# A minibinder against the DsbD N-terminal domain

A loop proline, set between a glutamine and a tyrosine, marks the binding site on this target, a thiol:disulfide interchange protein DsbD N-terminal domain-containing protein from Flavobacteriaceae. Beside that loop lies a cysteine-bearing hairpin.

Target sequence: MKIKFLIVFAILFLNHDSWAQYDLIRPEMQRKVAEASVKLKVLDCHSLDPLSLNALVLWSQDKSQLAVIMKINLLPGWHIYSFVPKTQPYIPTELLLELPKGIYKIGDWIKPMDEAYNDGVYIYHGVQTFVHYLKVTNSNYSNELTCGIYYQTCDLNKCYPPNEKLIKLKL

Starting binder, 68 residues: MEEEIKKEYLKEFEELIEEAKKYGADPESLEGMYQTILNLLKEGKLKKAYVFLQGMGYYAEKQKRKAQ

All structures and outcomes here are computed rather than measured, and may be mistaken.

At the start, binder residues Met33 (helix 2), Phe52 and Tyr59 (both helix 3) gather around target Pro89. Helix 3 also lays Lys47, Val51, Gln54 and Tyr58 along the hairpin. Below, target residues are labelled as such, and all others belong to the binder. Each candidate is made from, and compared with, the best design so far, called the incumbent.

## The loop edge and the hairpin turn

S29T adds a methyl group to a helix 2 serine that grazes target Lys86. The prediction is that this leaves the binder holding the target less tightly. Thr29 now rests against that lysine, so the contacts do not explain the loss, though threonine's poorer fit to helices might.

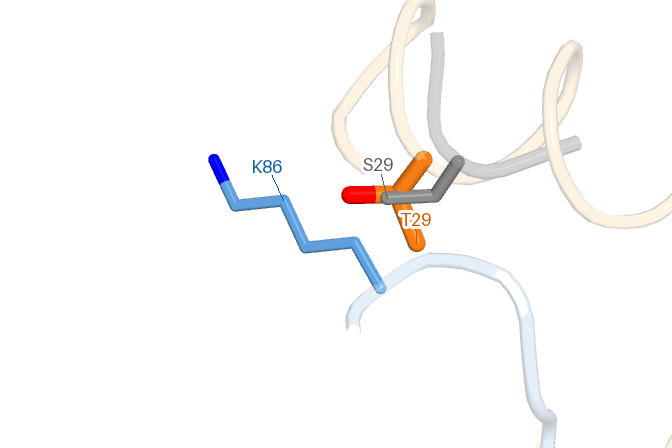
S29T beside target Lys86, with the old side chain gray, the new one orange and target residues blue. The close-ups each come from a single predicted structure, whose polar contacts are dashed; the discussion ignores those that don't recur across predictions.

E28K+Q54R+G55M alters Glu28, which brushes target Lys86, and Gly55, which skims target Pro89 and Tyr90. It also replaces Gln54, which lies against target Lys158 and hydrogen-bonds to the backbone of target Cys159. Computed binding strength seems far lower than the incumbent's. No reliable pose emerges; a lost hydrogen bond and crowding at position 55 are both plausible causes.

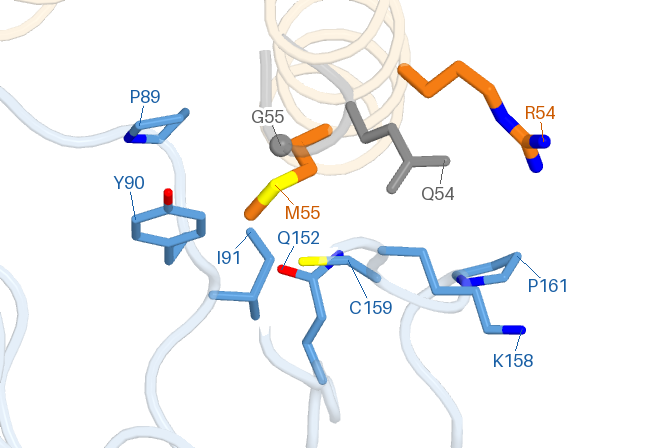
G55M and Q54R with target Pro89, Tyr90, Lys158 and Cys159.

V51I lengthens the valine sitting against target Asn157. Predicted affinity decreases relative to the incumbent. The binder cannot be placed with confidence, which suggests little room for even one more carbon.

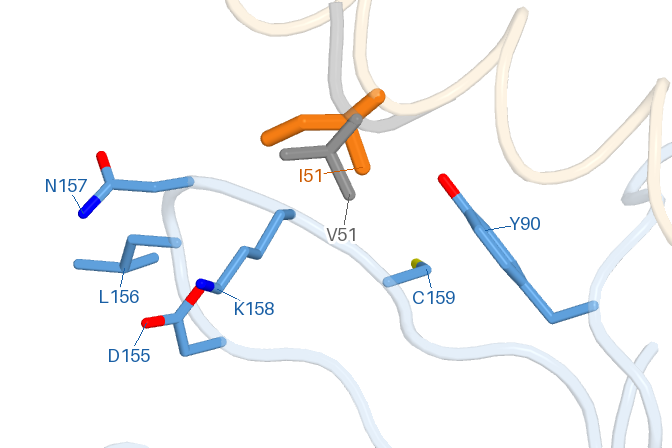
V51I with target Tyr90 and Asp155 through Cys159.

M33H+K47N+Q54E changes Met33, lying along target Thr87, Gln88 and Pro89, Lys47, against target Leu156, and Gln54 at the hairpin backbone. Modelled binding is much worse than the incumbent's, and the pose is uncertain. Histidine may cover the loop less well, or glutamate may fail to reproduce the amide's hydrogen bond.

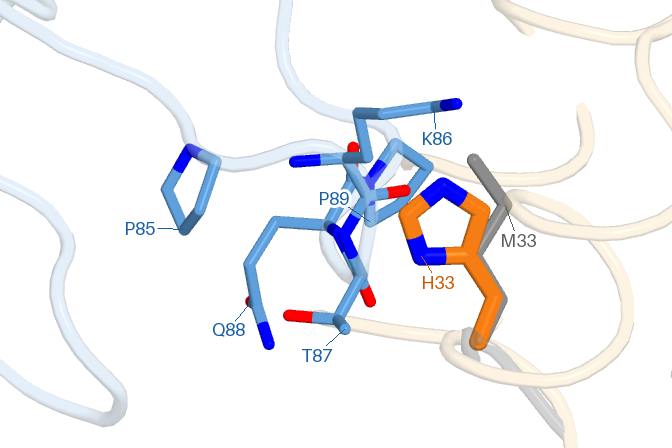
M33H, overlaid on the incumbent's pose, with target Pro85 through Pro89.

V51M puts a long, flexible side chain where valine meets target Asn157. In its presence, predicted binding appears greatly diminished. There is no dependable pose, but alongside V51I the result suggests that this spot prefers a compact residue.

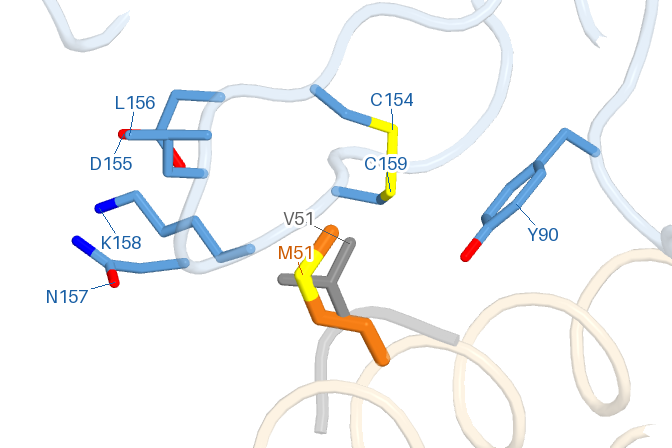
V51M with target Tyr90 and Cys154 through Cys159.

## The helix faces and their rim

E19L+G32R+G57A spans all three helices. Gly32 lightly touches target Thr87, while Glu19 and Gly57 have no lasting target contact. The modelled binder probably holds the target far less tightly. Its placement is unresolved, and the sparse original contacts offer little explanation.

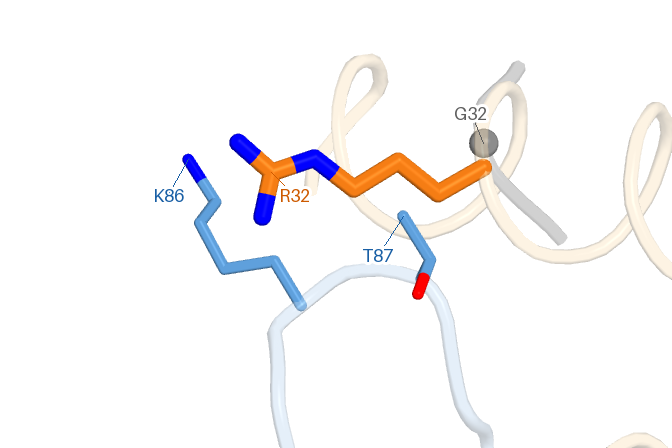
G32R, overlaid on the incumbent's pose, near target Lys86 and Thr87.

F52M+G55Y+Y58L rearranges the aromatic rings of helix 3. Phe52 meets target Gln88 and Pro89, Gly55 lies close to the same loop, and Tyr58 covers target Cys159 through Pro162, with a hydrogen bond to the cysteine's backbone. Predicted binding strength falls far below the incumbent's, and no trustworthy pose results. Removing the rings may sacrifice packing, and tyrosine may not fit at position 55.

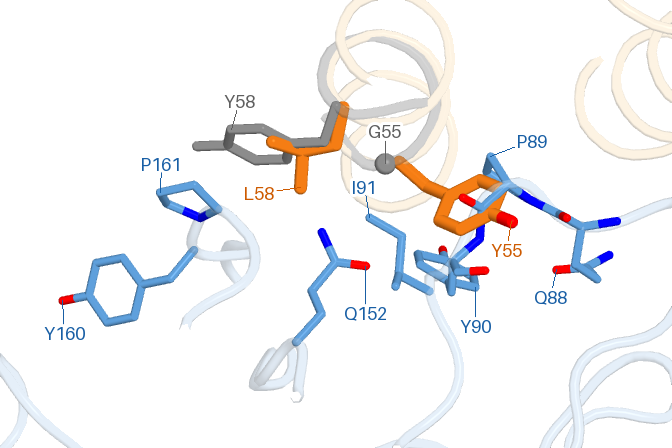
Y58L and G55Y, overlaid on the incumbent's pose, with target Pro89, Tyr90, Tyr160 and Pro161.

K48E reverses the charge of a helix 3 lysine that just reaches target Asn118. Computed affinity increases, and this candidate becomes the incumbent. Glu48 makes no persistent target contact, so packing does not explain the gain. Longer-range electrostatics could contribute, as could glutamate's tendency to stabilize the start of a helix.

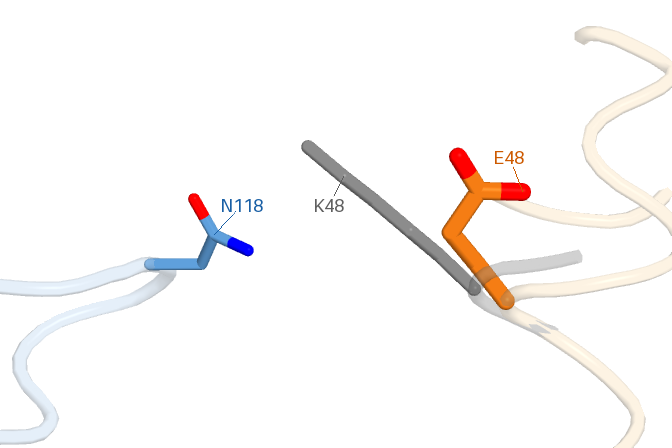
K48E near target Asn118.

With Glu48 carried forward, G32L+V51F+Y59I changes the residues facing target Thr87, Asn157 and Pro89, respectively. Binding is predicted to be much worse than the incumbent's, with no settled pose. Phenylalanine may overfill position 51, as the single mutations there suggest, but its share cannot be separated.

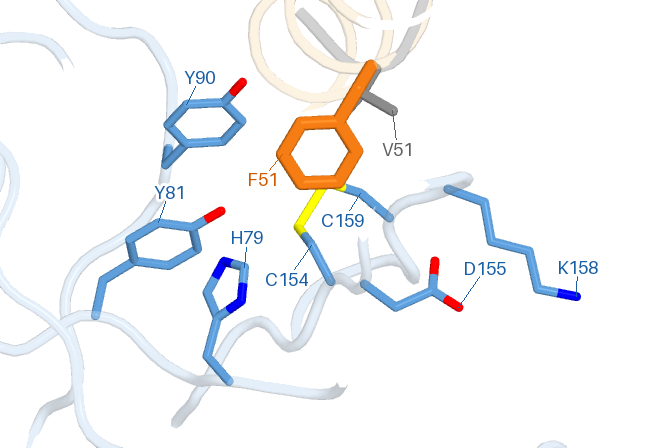
V51F, overlaid on the incumbent's pose, with target Tyr81, Tyr90, Cys154 and Cys159.

G32E+G55A+Y58F replaces Gly32, grazing target Thr87, Gly55, grazing target Pro89 and Tyr90, and Tyr58, lying across target Cys159 through Pro162. With these mutations, modelled binding appears greatly enhanced, and all three pass into the new incumbent. Glu32 packs against target Thr87, Ala55 nestles against target Pro89 and Tyr90, and Phe58 keeps the ring's packing partners. Replacing the glycines probably fills small gaps and steadies both helices, while the tyrosine hydroxyl seems dispensable. No single mutation can take the credit.

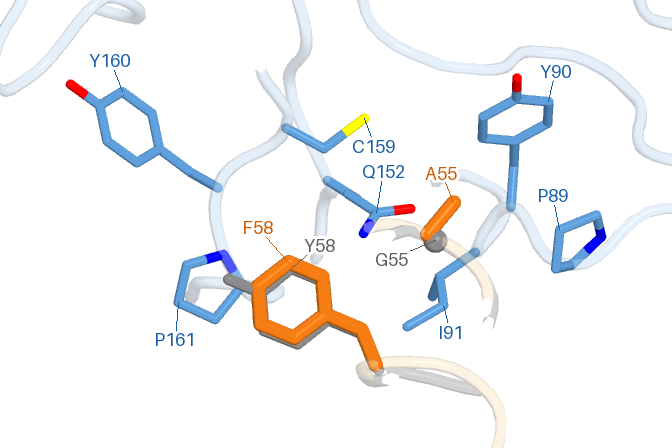
Y58F and G55A with target Pro89, Tyr90 and Cys159 through Pro161.

## Around the loop proline

D26N+K47R+Y59I changes Asp26, a loop residue that began in a salt bridge with target Lys86 but only brushes it in this incumbent. It also changes Lys47, now hydrogen-bonded to target Asn157, and Tyr59, against target Pro89. The binder is expected to hold far less tightly. It adopts a different pose, where Arg47 skims target Asp23, Leu24, Ile106 and Gly107, and neither Asn26 nor Ile59 keeps a stable contact. One or more of the old side chains probably helps set the binder's orientation.

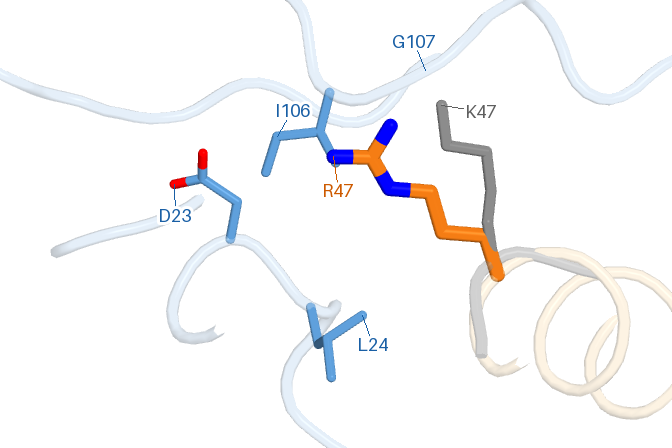
K47R, with the incumbent overlaid on the candidate's pose, near target Asp23, Leu24, Ile106 and Gly107.

A55S adds a hydroxyl to the methyl group tucked against target Pro89 and Tyr90. Computed binding strength seems far lower than the incumbent's. No pose is convincing, perhaps because burying a hydroxyl here strips away its water without supplying a hydrogen-bond partner.

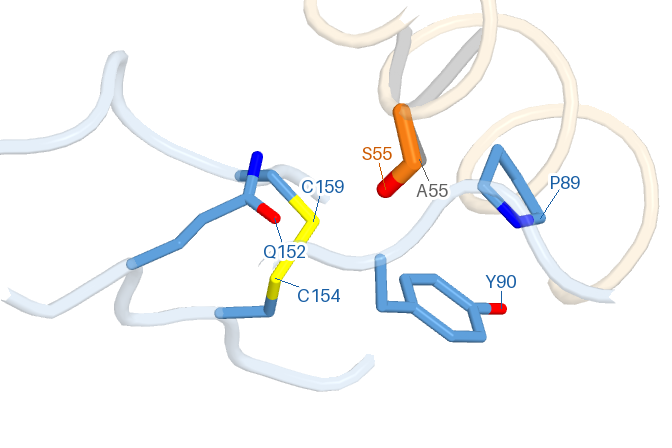
A55S with target Pro89, Tyr90, Gln152, Cys154 and Cys159.

Y59M exchanges a ring lying on target Pro89 for a flexible chain. Predicted affinity decreases sharply, and the binder's position becomes uncertain. Aromatic faces pack well on proline, which could also account for the losses in both candidates containing Y59I.

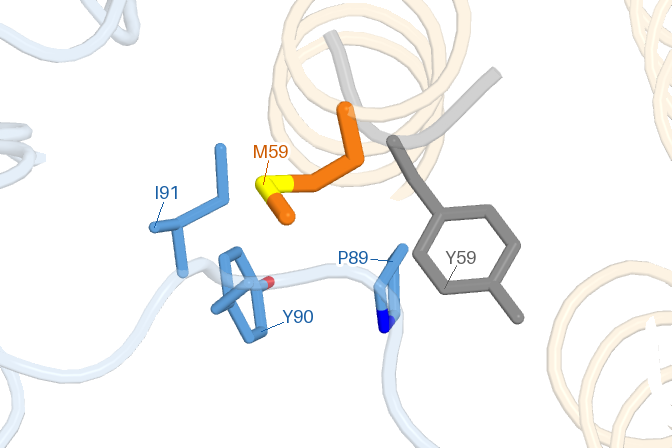
Y59M, overlaid on the incumbent's pose, with target Pro89, Tyr90 and Ile91.

E32R+M33L+A55G changes three residues that together cover target Thr87 through Tyr90. Modelled binding is far worse than the incumbent's, without a reliable pose. Glycine may reopen the gap beside the proline, although the charge reversal or leucine's branched shape could matter as much.

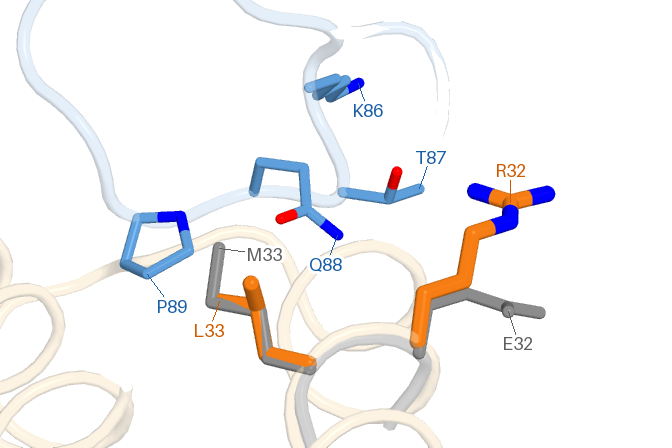
M33L and E32R, overlaid on the incumbent's pose, with target Lys86 through Pro89.

M56Y enlarges a helix 3 methionine at the fringe of target Pro89. In its presence, computed binding appears strongly diminished. New contacts cannot be assigned with confidence; a rigid ring may crowd the loop or disturb the binder's own helix packing.

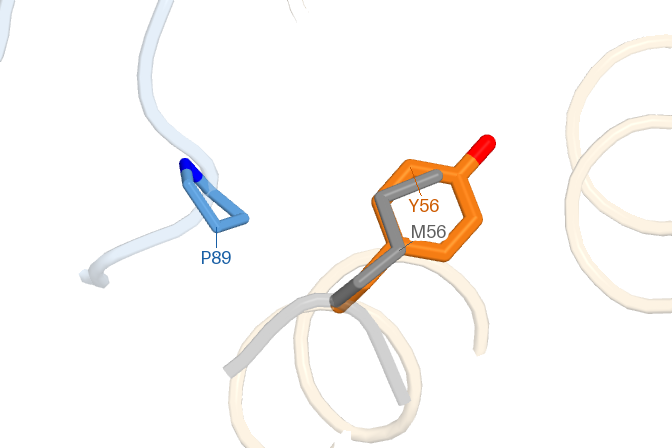
M56Y beside target Pro89.

## Along the hairpin

D26L+V51I+Q54D alters Asp26 near target Lys86, Val51 against target Asn157, and Gln54 at target Lys158 and Cys159. The prediction is a much looser hold on the target, with no clear pose. V51I is already unfavorable alone in the starting design, and aspartate is probably too short to make glutamine's backbone hydrogen bond.

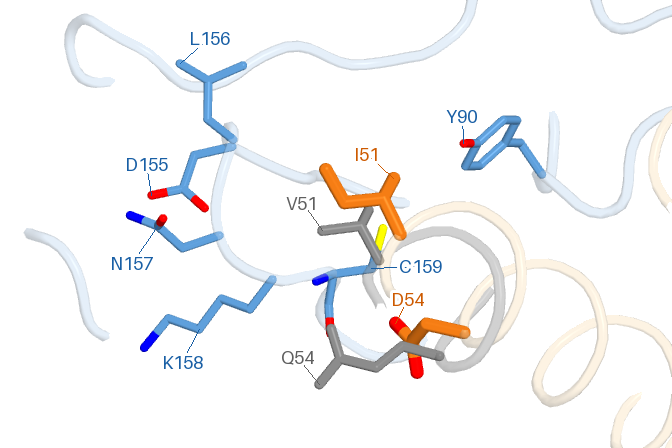
V51I and Q54D, overlaid on the incumbent's pose, with target Asp155 through Cys159.

F52Y+Q54V+F58P changes Phe52 on target Pro89, Gln54 at the hairpin backbone, and Phe58 over target Cys159 through Pro162. Expected binding strength is far below the incumbent's, and the complex is poorly defined. Proline likely distorts helix 3 while removing a broad contact, and valine's side chain cannot hydrogen-bond.

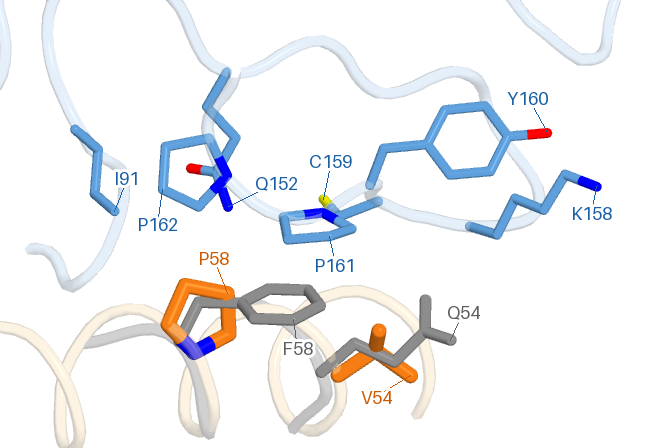
F58P and Q54V, overlaid on the incumbent's pose, with target Lys158 through Pro162.

E32H+K47M+F52I replaces the partners of target Thr87, Asn157 and Pro89, respectively. Predicted affinity decreases steeply against the incumbent. The pose is again unresolved; losing lysine's hydrogen bond and the ring beside the proline could both contribute.

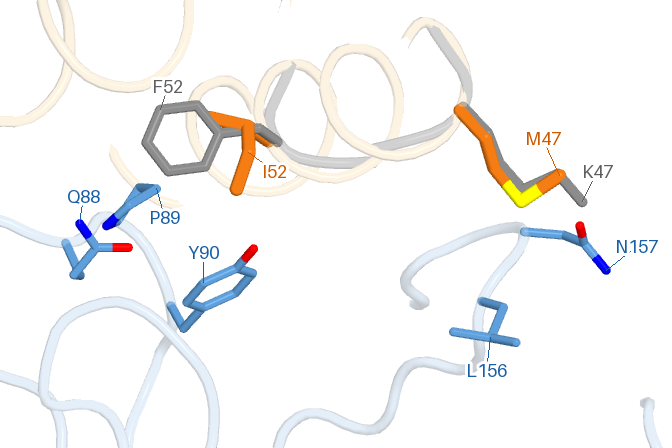
F52I and K47M, overlaid on the incumbent's pose, with target Gln88, Pro89, Leu156 and Asn157.

## The whole interface

The best design overall carries G32E+K48E+G55A+Y58F. It is predicted to bind far better than the start, and its interface is modelled with confidence.

Final sequence: MEEEIKKEYLKEFEELIEEAKKYGADPESLEEMYQTILNLLKEGKLKEAYVFLQAMGFYAEKQKRKAQ

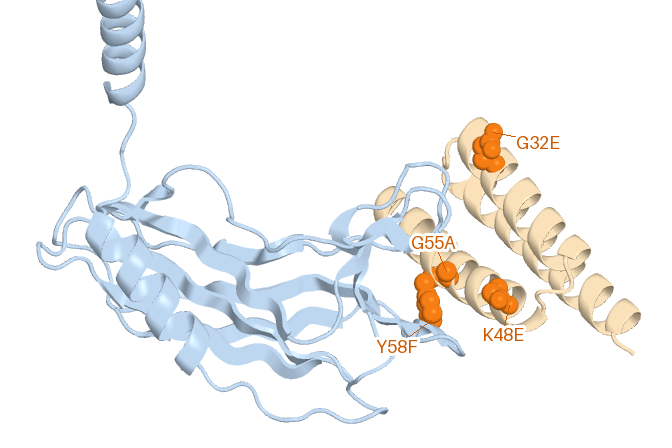
The final complex, with the target pale blue, the binder pale orange and side chains that differ from the start as orange spheres.

The predictions favor a close, largely nonpolar enclosure for target Pro89, built from Met33, aromatic rings at positions 52 and 59, and a small alanine at 55. Along the hairpin they favor a compact Val51, an aromatic ring at 58, and hydrogen bonds from Lys47 to target Asn157 and from Gln54 to the backbone of target Cys159. At the edges, Ser29 hydrogen-bonds to the backbone of target Lys86, Glu32 meets target Thr87, and the untested Lys62 meets target Ile91. Glutamate is preferred to lysine at 48 despite lacking a steady contact.

Single mutations give the clearest warnings: avoid threonine at 29, larger side chains at 51, a hydroxyl at 55, tyrosine at 56 and loss of the ring at 59. The preferences at 32, 33, 47, 52, 54 and 58, and the case against bulk at 55, rest on combined mutations and are less certain.